Minibinder variants against the tube protein Hcp

The target was Hcp, the tube protein of the type VI secretion system, a bacterial machine whose Hcp rings stack into a tube that is fired at neighboring cells. The chain used here may be only one domain of the protein. The binder was a minibinder of 86 residues, and the site was a patch of the target built from a helix, neighboring strands and a few loops.

Target sequence: MSLPAYLFLYDENGVQIKGSCTALGREGAIEVMNTQHGITLPTDPHSGSMTGTRQHEPVIMSKEVDKSSPYLFDFVCSCKRLKTAIIRFYAINGAGVELEIYNITLDSVVISSVVFNHAYIPGSITPNMTEVVKLRYRGIAWNYLPGNIKKEDYWGKELEKKEEQAN

Starting binder sequence: SDLEEQRSPAGVRRMLESLIVMVRYFEAQARKGIGNSPAERQERRDAYEALRGLLARNRELLTSKSPENRRLYDQAKAATEAALAQ

A model of the two together, with the target as the first chain:
Amino acid sequence: MSLPAYLFLYDENGVQIKGSCTALGREGAIEVMNTQHGITLPTDPHSGSMTGTRQHEPVIMSKEVDKSSPYLFDFVCSCKRLKTAIIRFYAINGAGVELEIYNITLDSVVISSVVFNHAYIPGSITPNMTEVVKLRYRGIAWNYLPGNIKKEDYWGKELEKKEEQAN
Amino acid sequence: SDLEEQRSPAGVRRMLESLIVMVRYFEAQARKGIGNSPAERQERRDAYEALRGLLARNRELLTSKSPENRRLYDQAKAATEAALAQ
């Protein structure tokens, strides 16, 4: 059995953009049905040598339409930069308890795409109003809670320093 | 880029159509008595106010050089205002 992921969005002032989740400890989250993320290091397949720098792909998620949906569209229209996005992942342990096991924290976030999909399938119980959301970021942290393993990469912050020096 | 495509005349058209469907869906659910606790009614109203703000702040983009986009914009605005009037 799989669980949704839980997305917590915070605007430029640190104020939460609320989704419809009411689960204890996860109130105001946006429930996410799918999450895809990757980082690619270009290399030569014969030598293994680097041929470029690491490339951060957008975080791509699917969700049901909820009360957050108009805000997400507005952020695309306005090109708004959000302060933080946190994606929390849970597993069910042997006692049936849902425990957070992994999270991804994104810093300096732009919603680059929101695509609405409506599908009516007679007799189906699957959601018929969904949207795919793409988040781009300038910093990322990965936290695996069992074992307290945390890593981070602020790849876009170097660009901010260059912009500051040029001004 | 994805952002450029979403803000194109075609992307805007799809967005406006989506917003119209969203309002109509929420109103249909409300008429069926679904999602009508005090908290849920407030959440729906908050979403409609966000839609009204989106439409006002982005009017130039959303009505850009397309008679169809202007018509859809007016339709989305009318639907949102009607929902808020209830």

Every structure and every outcome below came from a structure prediction model; no assay measured binding, so whether any of these designs really binds is unknown.

On the target, the helical part of the site ran from Pro70 to Ser78 and offered Pro70, Tyr71, Phe73, Val76 and Cys77, with the acidic Asp74 among them. Strand residues from Val110 to His118 lay alongside, together with Met129, Glu131 and Lys134. Loops added Ser20, Val65, Lys67, Cys79 and the stretch from Ile125 to Pro127. It was a largely apolar surface with a few charges. The starting binder was the first template, and the model could not place it on the target with any confidence, so its contacts were unknown.

The first variant carried Gln6Asn, in helix 1 of the binder. The way I see it, this mutation was a predicted loss for binding, of plain size, and the template was kept. Asparagine has the same amide as glutamine on a side chain one carbon shorter, so reach may have mattered. Neither the template nor the variant had a trustworthy placement, however, so no contacts were available to test that idea.

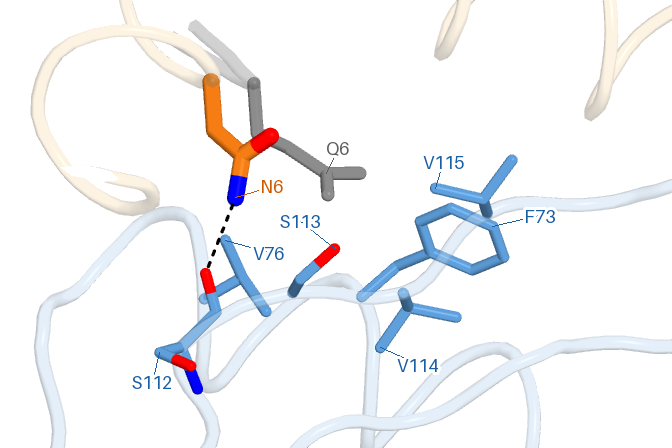
Close-up of Gln6Asn, with the old side chain in gray, the new one in orange and target residues including Val76, Ser113 and Val114 in blue. Only one of the repeated predictions is pictured each time, with dashes for its possible hydrogen bonds; only those that persist from model to model count as bonds in the text.

The next variant carried Ser18Met, in helix 2 of the binder. Its modelled interaction lost strength against the running best, again by a plain margin, and the template did not change. The mutation replaced a small polar side chain with a long apolar one. With no reliable placement before or after, the contacts could not say why that was unfavorable.

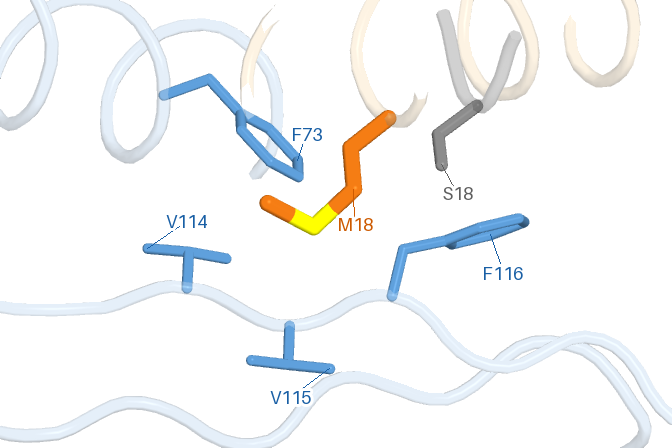
Close-up of Ser18Met, with target residues Phe73, Val114, Val115 and Phe116.

Leu51Ile followed, in helix 3 of the binder. My guess, from the prediction, is that this mutation left binding about unchanged, and the template stayed as it was. The new isoleucine was modelled against the target's Pro70, while the template offered no dependable contact for comparison. Leucine and isoleucine are equally apolar and equal in size, which may be why so little changed.

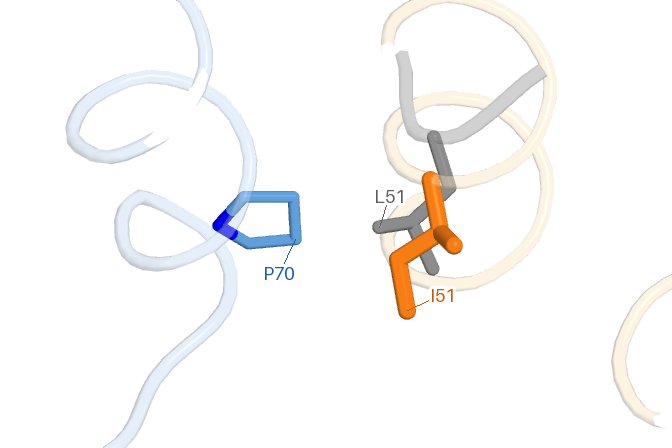
Close-up of Leu51Ile, with target residue Pro70.

Leu54Phe was also in helix 3 of the binder. The way I see it, it was a predicted loss for binding, plain but not large, and it was not carried forward. Phenylalanine keeps the apolar character of leucine but is bulkier, so the extra size may have been unwelcome. The model settled on no firm placement for either version, which leaves that as a loose inference.

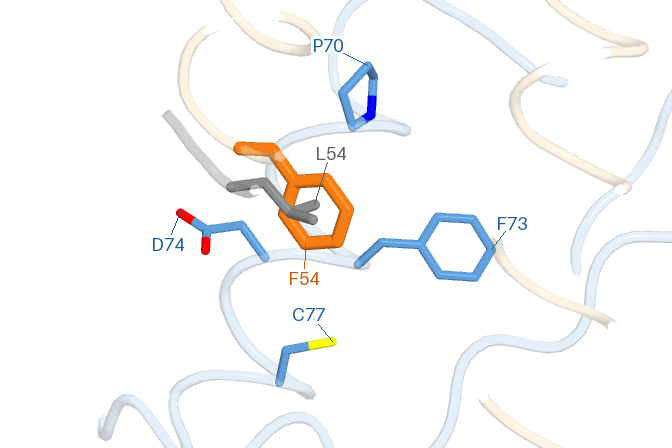
Close-up of Leu54Phe, with target residues Pro70, Phe73, Asp74 and Cys77.

Ala50Gly changed another helix 3 position of the binder. The variant's modelled interaction gained a great deal of strength over the running best, and it became the new template. Where the alanine had no dependable contacts, the glycine came only lightly near the target's Pro70 and Tyr71. Glycine has no side chain beyond a hydrogen, so the benefit may have come from removing bulk where the helix approaches the target, not from any contact of its own. From here on, the template had contacts that could be read.

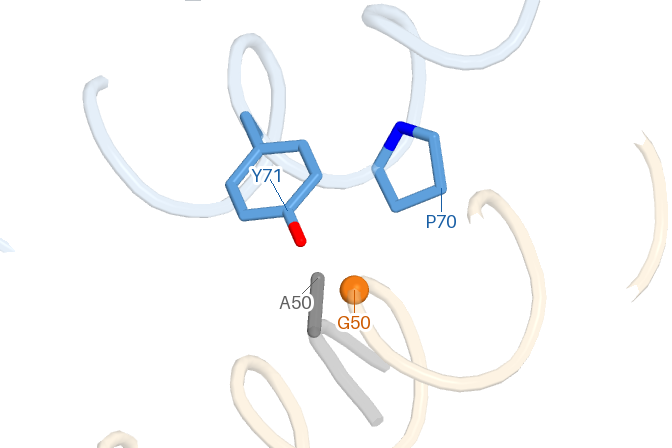
Close-up of Ala50Gly, with target residues Pro70 and Tyr71.

Asp2Ile came next, near the start of the binder's helix 1. My guess is that this mutation weakened binding, by a large predicted margin, and the Ala50Gly template was retained. In that template, Asp2 formed a salt bridge with the target's Lys134 and sat against Ser112. The variant had no reliable placement, so neither contact could be counted on. Isoleucine carries no charge and cannot pair with a lysine, which probably accounts for at least part of the loss.

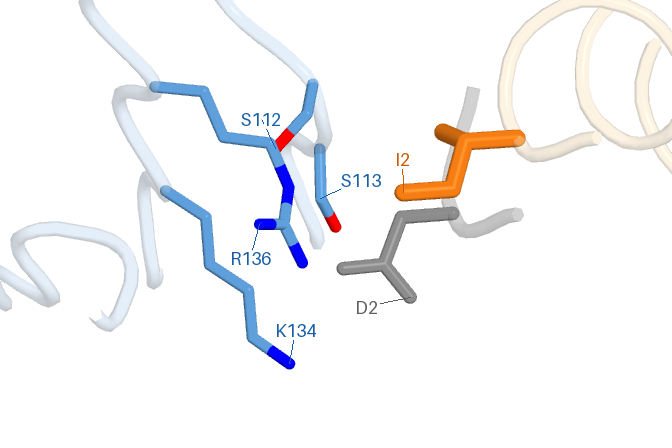
Close-up of Asp2Ile, with target residues Ser112, Ser113, Lys134 and Arg136.

Arg7Val changed a residue in the same binder helix. The way I see it, it was a large predicted loss for binding, and the template was left alone. The arginine side chain had hydrogen-bonded to the backbone of the target's Cys77 and rested against Cys79. After the mutation the model no longer gave a placement worth trusting. Valine is short and apolar, with no group able to make that hydrogen bond, which is a likely reason for the drop.

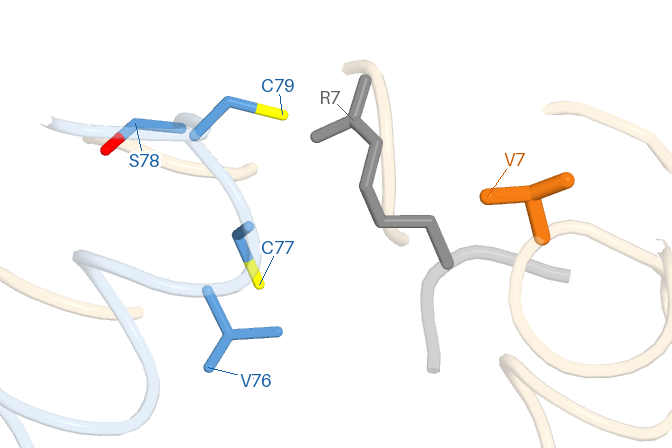
Close-up of Arg7Val, the variant laid onto the earlier design's pose, with target residues Val76, Cys77, Ser78 and Cys79.

Leu19Phe was in helix 2 of the binder. The variant's interaction was predicted to gain strength over the running best, by a plain margin, and it became the template, now holding Ala50Gly and Leu19Phe. Leucine and phenylalanine both lay against the target's Phe73, so the partner was the same. Around them, the binder's Met22 also came to touch Phe73, and Gln6 shifted from Ser113 to Val114. A larger, aromatic side chain probably covered more of Phe73 than leucine had.

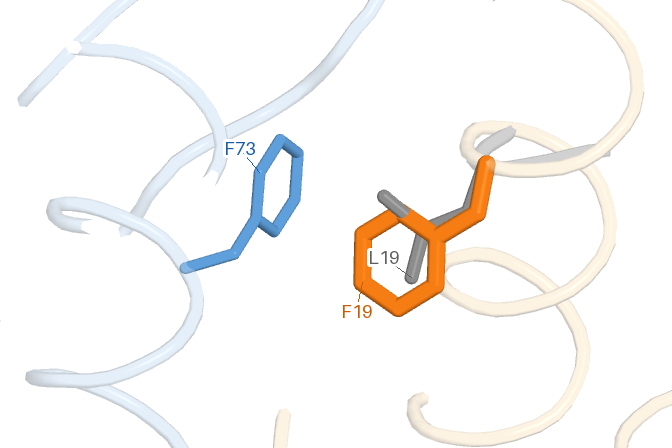
Close-up of Leu19Phe, with target residue Phe73.

Leu54Gln returned to binder position 54, this time in the improved template. My guess is that it weakened binding, with a large predicted drop, and the template was kept. Leu54 had been seated against the target's Pro70, Phe73 and Asp74, and the variant lost any confident placement. Glutamine puts a polar amide where an apolar side chain had faced a proline and an aromatic ring, a poor exchange in a largely greasy spot.

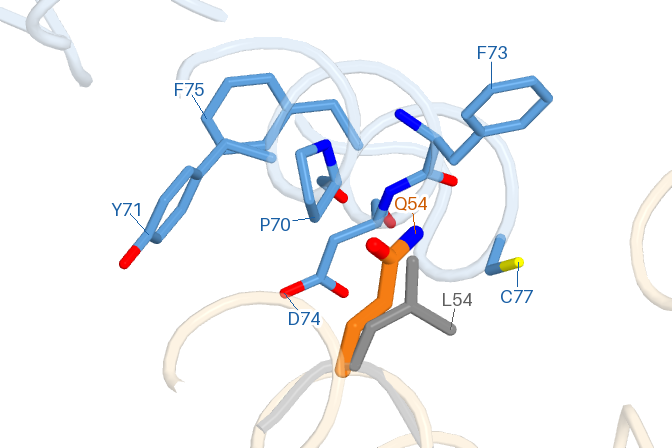
Close-up of Leu54Gln, the variant laid onto the earlier design's pose, with target residues including Pro70, Phe73, Asp74 and Cys77.

Phe26Leu was in helix 2 of the binder. The way I see it, this was a predicted loss for binding, and a large one, so the template did not move. Phe26 had touched the target's Val65 and Met129, whereas the leucine kept only Met129. The neighboring Tyr25 gained a contact with His118, which evidently did not compensate. Leucine is smaller than phenylalanine and may have been unable to fill the space between the two target residues.

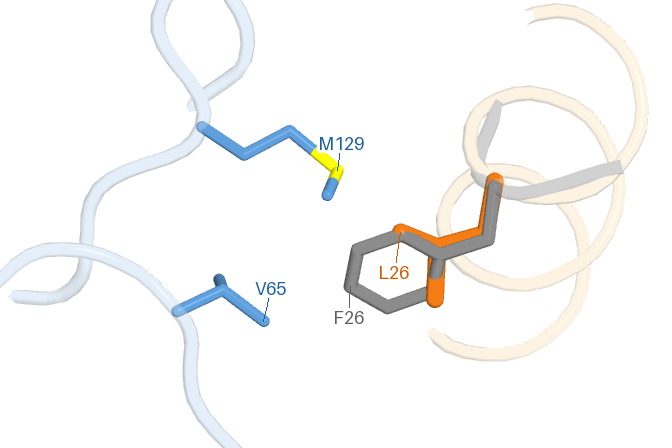
Close-up of Phe26Leu, with target residues Val65 and Met129.

Met22Trp was in the same binder helix. The variant's modelled interaction lost much of its strength against the running best, and the template was retained. The methionine had lain against the target's Val65, Phe73 and Phe116. The tryptophan kept Val65 and Phe116, gave up Phe73, and picked up Ser69 and Pro70. Elsewhere, Leu3 lost a backbone-to-backbone hydrogen bond with Ser112, Gln6 lost Val114, and Glu43 lost its salt bridge with Lys67. The much bulkier side chain perhaps pushed the binder out of its earlier fit.

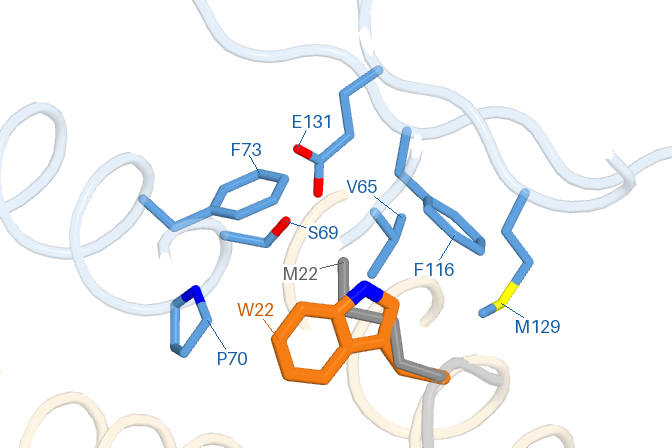
Close-up of Met22Trp, with target residues including Val65, Phe73, Phe116 and Met129.

Tyr25Ile changed the residue beside Phe26 in helix 2 of the binder. My guess is that this mutation strengthened binding, by a plain predicted margin, and it joined Ala50Gly and Leu19Phe in the template. The tyrosine had touched the target's Asn128 and Met129. The isoleucine kept Met129 and reached His118 and Pro127 in place of Asn128. Nearby, the Gln29 side chain gained a hydrogen bond to the backbone of Ile125 and a contact with Pro127, while Val21 lost His118. A compact, fully apolar side chain probably suited Pro127 and Met129 better than a phenol.

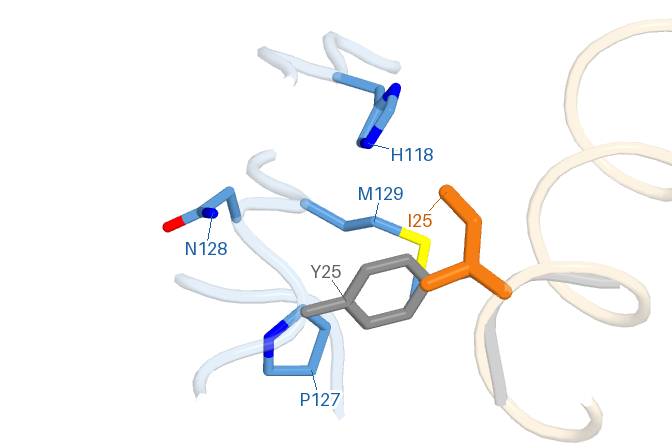
Close-up of Tyr25Ile, with target residues His118, Pro127, Asn128 and Met129.

Leu61Val was in helix 3 of the binder. The way I see it, it was a predicted loss for binding, again large, and the template stayed put. Leu61 had been in contact with the target's Cys77, and the variant had no placement firm enough to show what replaced that contact. Valine is just as apolar but shorter, so it may have reached Cys77 less well.

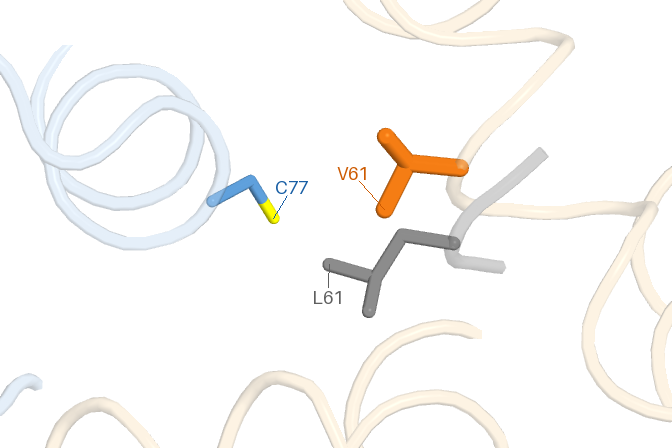
Close-up of Leu61Val, with target residue Cys77.

Leu51Ile was then tried again, now in the template with all three accepted mutations. This time the variant's predicted interaction lost a great deal of strength against the running best, and it was not kept. Leucine and isoleucine both lay against the target's Pro70, so the listed contacts do not explain the drop. The two side chains differ only in where they branch, and that shape may matter more in a better-defined interface, though this is a tentative reading.

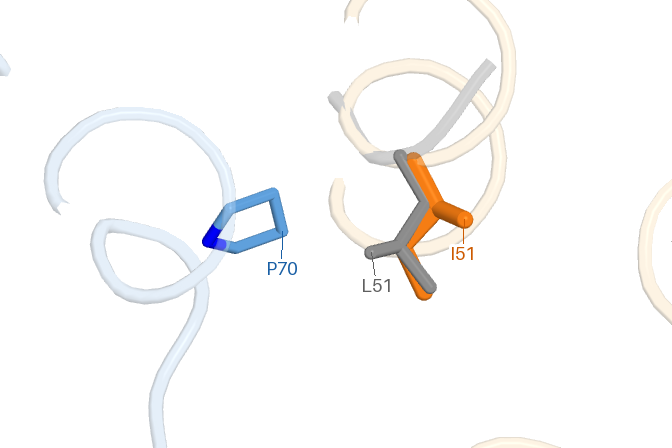
Close-up of Leu51Ile in the later template, with target residue Pro70.

Phe26Val brought a second replacement at binder position 26. My guess is that it weakened binding, with a large predicted drop, and the template remained as it was. Phe26 had still been touching the target's Val65 and Met129, and the valine variant had no dependable placement. Valine is smaller even than leucine, so a lack of bulk is again the likely fault.

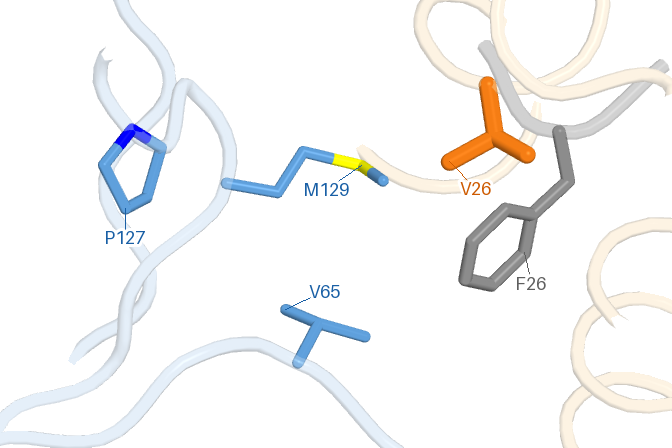
Close-up of Phe26Val, with target residues Val65, Pro127 and Met129.

Gln29Met lay one helical turn further along the binder's helix 2. The way I see it, it was close to a non-event for predicted binding, and the template was not replaced. The glutamine side chain had hydrogen-bonded to the backbone of the target's Ile125 and touched Pro127. The methionine lost that hydrogen bond, kept Pro127 and added Thr126. Extra apolar contact may have roughly paid for the lost polar one.

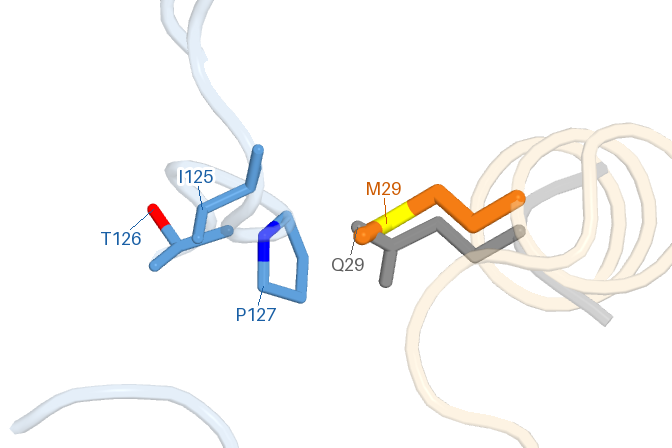
Close-up of Gln29Met, with target residues Ile125, Thr126 and Pro127.

Phe26Tyr put another aromatic residue at binder position 26. The variant's modelled interaction lost much of its strength against the running best, and the template stood. The tyrosine kept the target's Met129 but lost Val65. Around it, Met22 lost Met129, Gln29 lost its hydrogen bond to Ile125, and Glu43 exchanged a contact with Ser20 for a hydrogen bond to the backbone of Lys67. Tyrosine is phenylalanine plus a polar hydroxyl, which was probably unwelcome beside Val65 and Met129.

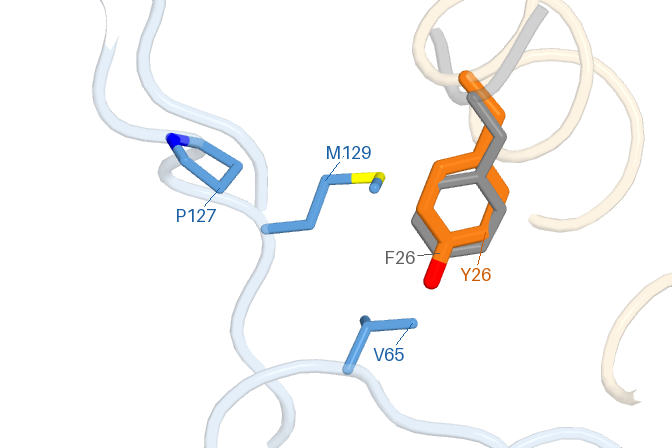
Close-up of Phe26Tyr, with target residues Val65, Pro127 and Met129.

The best design overall was therefore the template carrying Ala50Gly + Leu19Phe + Tyr25Ile. It was predicted to bind far better than the starting binder, and its placement on the target was modelled with confidence.

Final binder sequence: SDLEEQRSPAGVRRMLESFIVMVRIFEAQARKGIGNSPAERQERRDAYEGLRGLLARNRELLTSKSPENRRLYDQAKAATEAALAQ

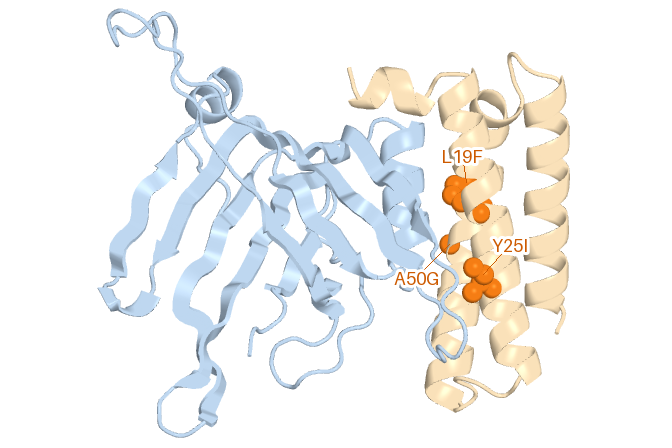
The whole final complex, with the target in pale blue, the binder in pale orange and the side chains that differ from the start shown as orange spheres.

Taken together, the predictions favor a binder that covers the target's apolar helix and strands with well-sized greasy side chains and holds the edges with polar ones. In helix 2, position 26 wants phenylalanine against Val65 and Met129: leucine and valine were too small, and tyrosine added polarity. Position 19 favors phenylalanine over leucine against Phe73, position 25 favors isoleucine over tyrosine near His118, Pro127 and Met129, and position 22 favors methionine over the bulkier tryptophan. Position 29 looks tolerant, since glutamine and methionine came out about even.

In helix 3, leucine is favored at position 54 against Pro70 and Phe73, with glutamine clearly worse; phenylalanine was also worse, though tested only in the poorly placed start. Leucine is favored at 61 near Cys77, and at 51 near Pro70, where isoleucine hurt only in the later template. Position 50 favors glycine over alanine. In helix 1, the predictions favor an acid at position 2 to pair with Lys134 and an arginine at position 7 to reach the backbone of Cys77. The final model also paired Glu43 and Asp46 with Lys67, and Arg57 with Asp74, though none of those three was varied. What to avoid is losing the charge at position 2 or the hydrogen-bonding side chain at position 7, placing polar groups in the greasy center, and assuming that a larger apolar side chain always helps.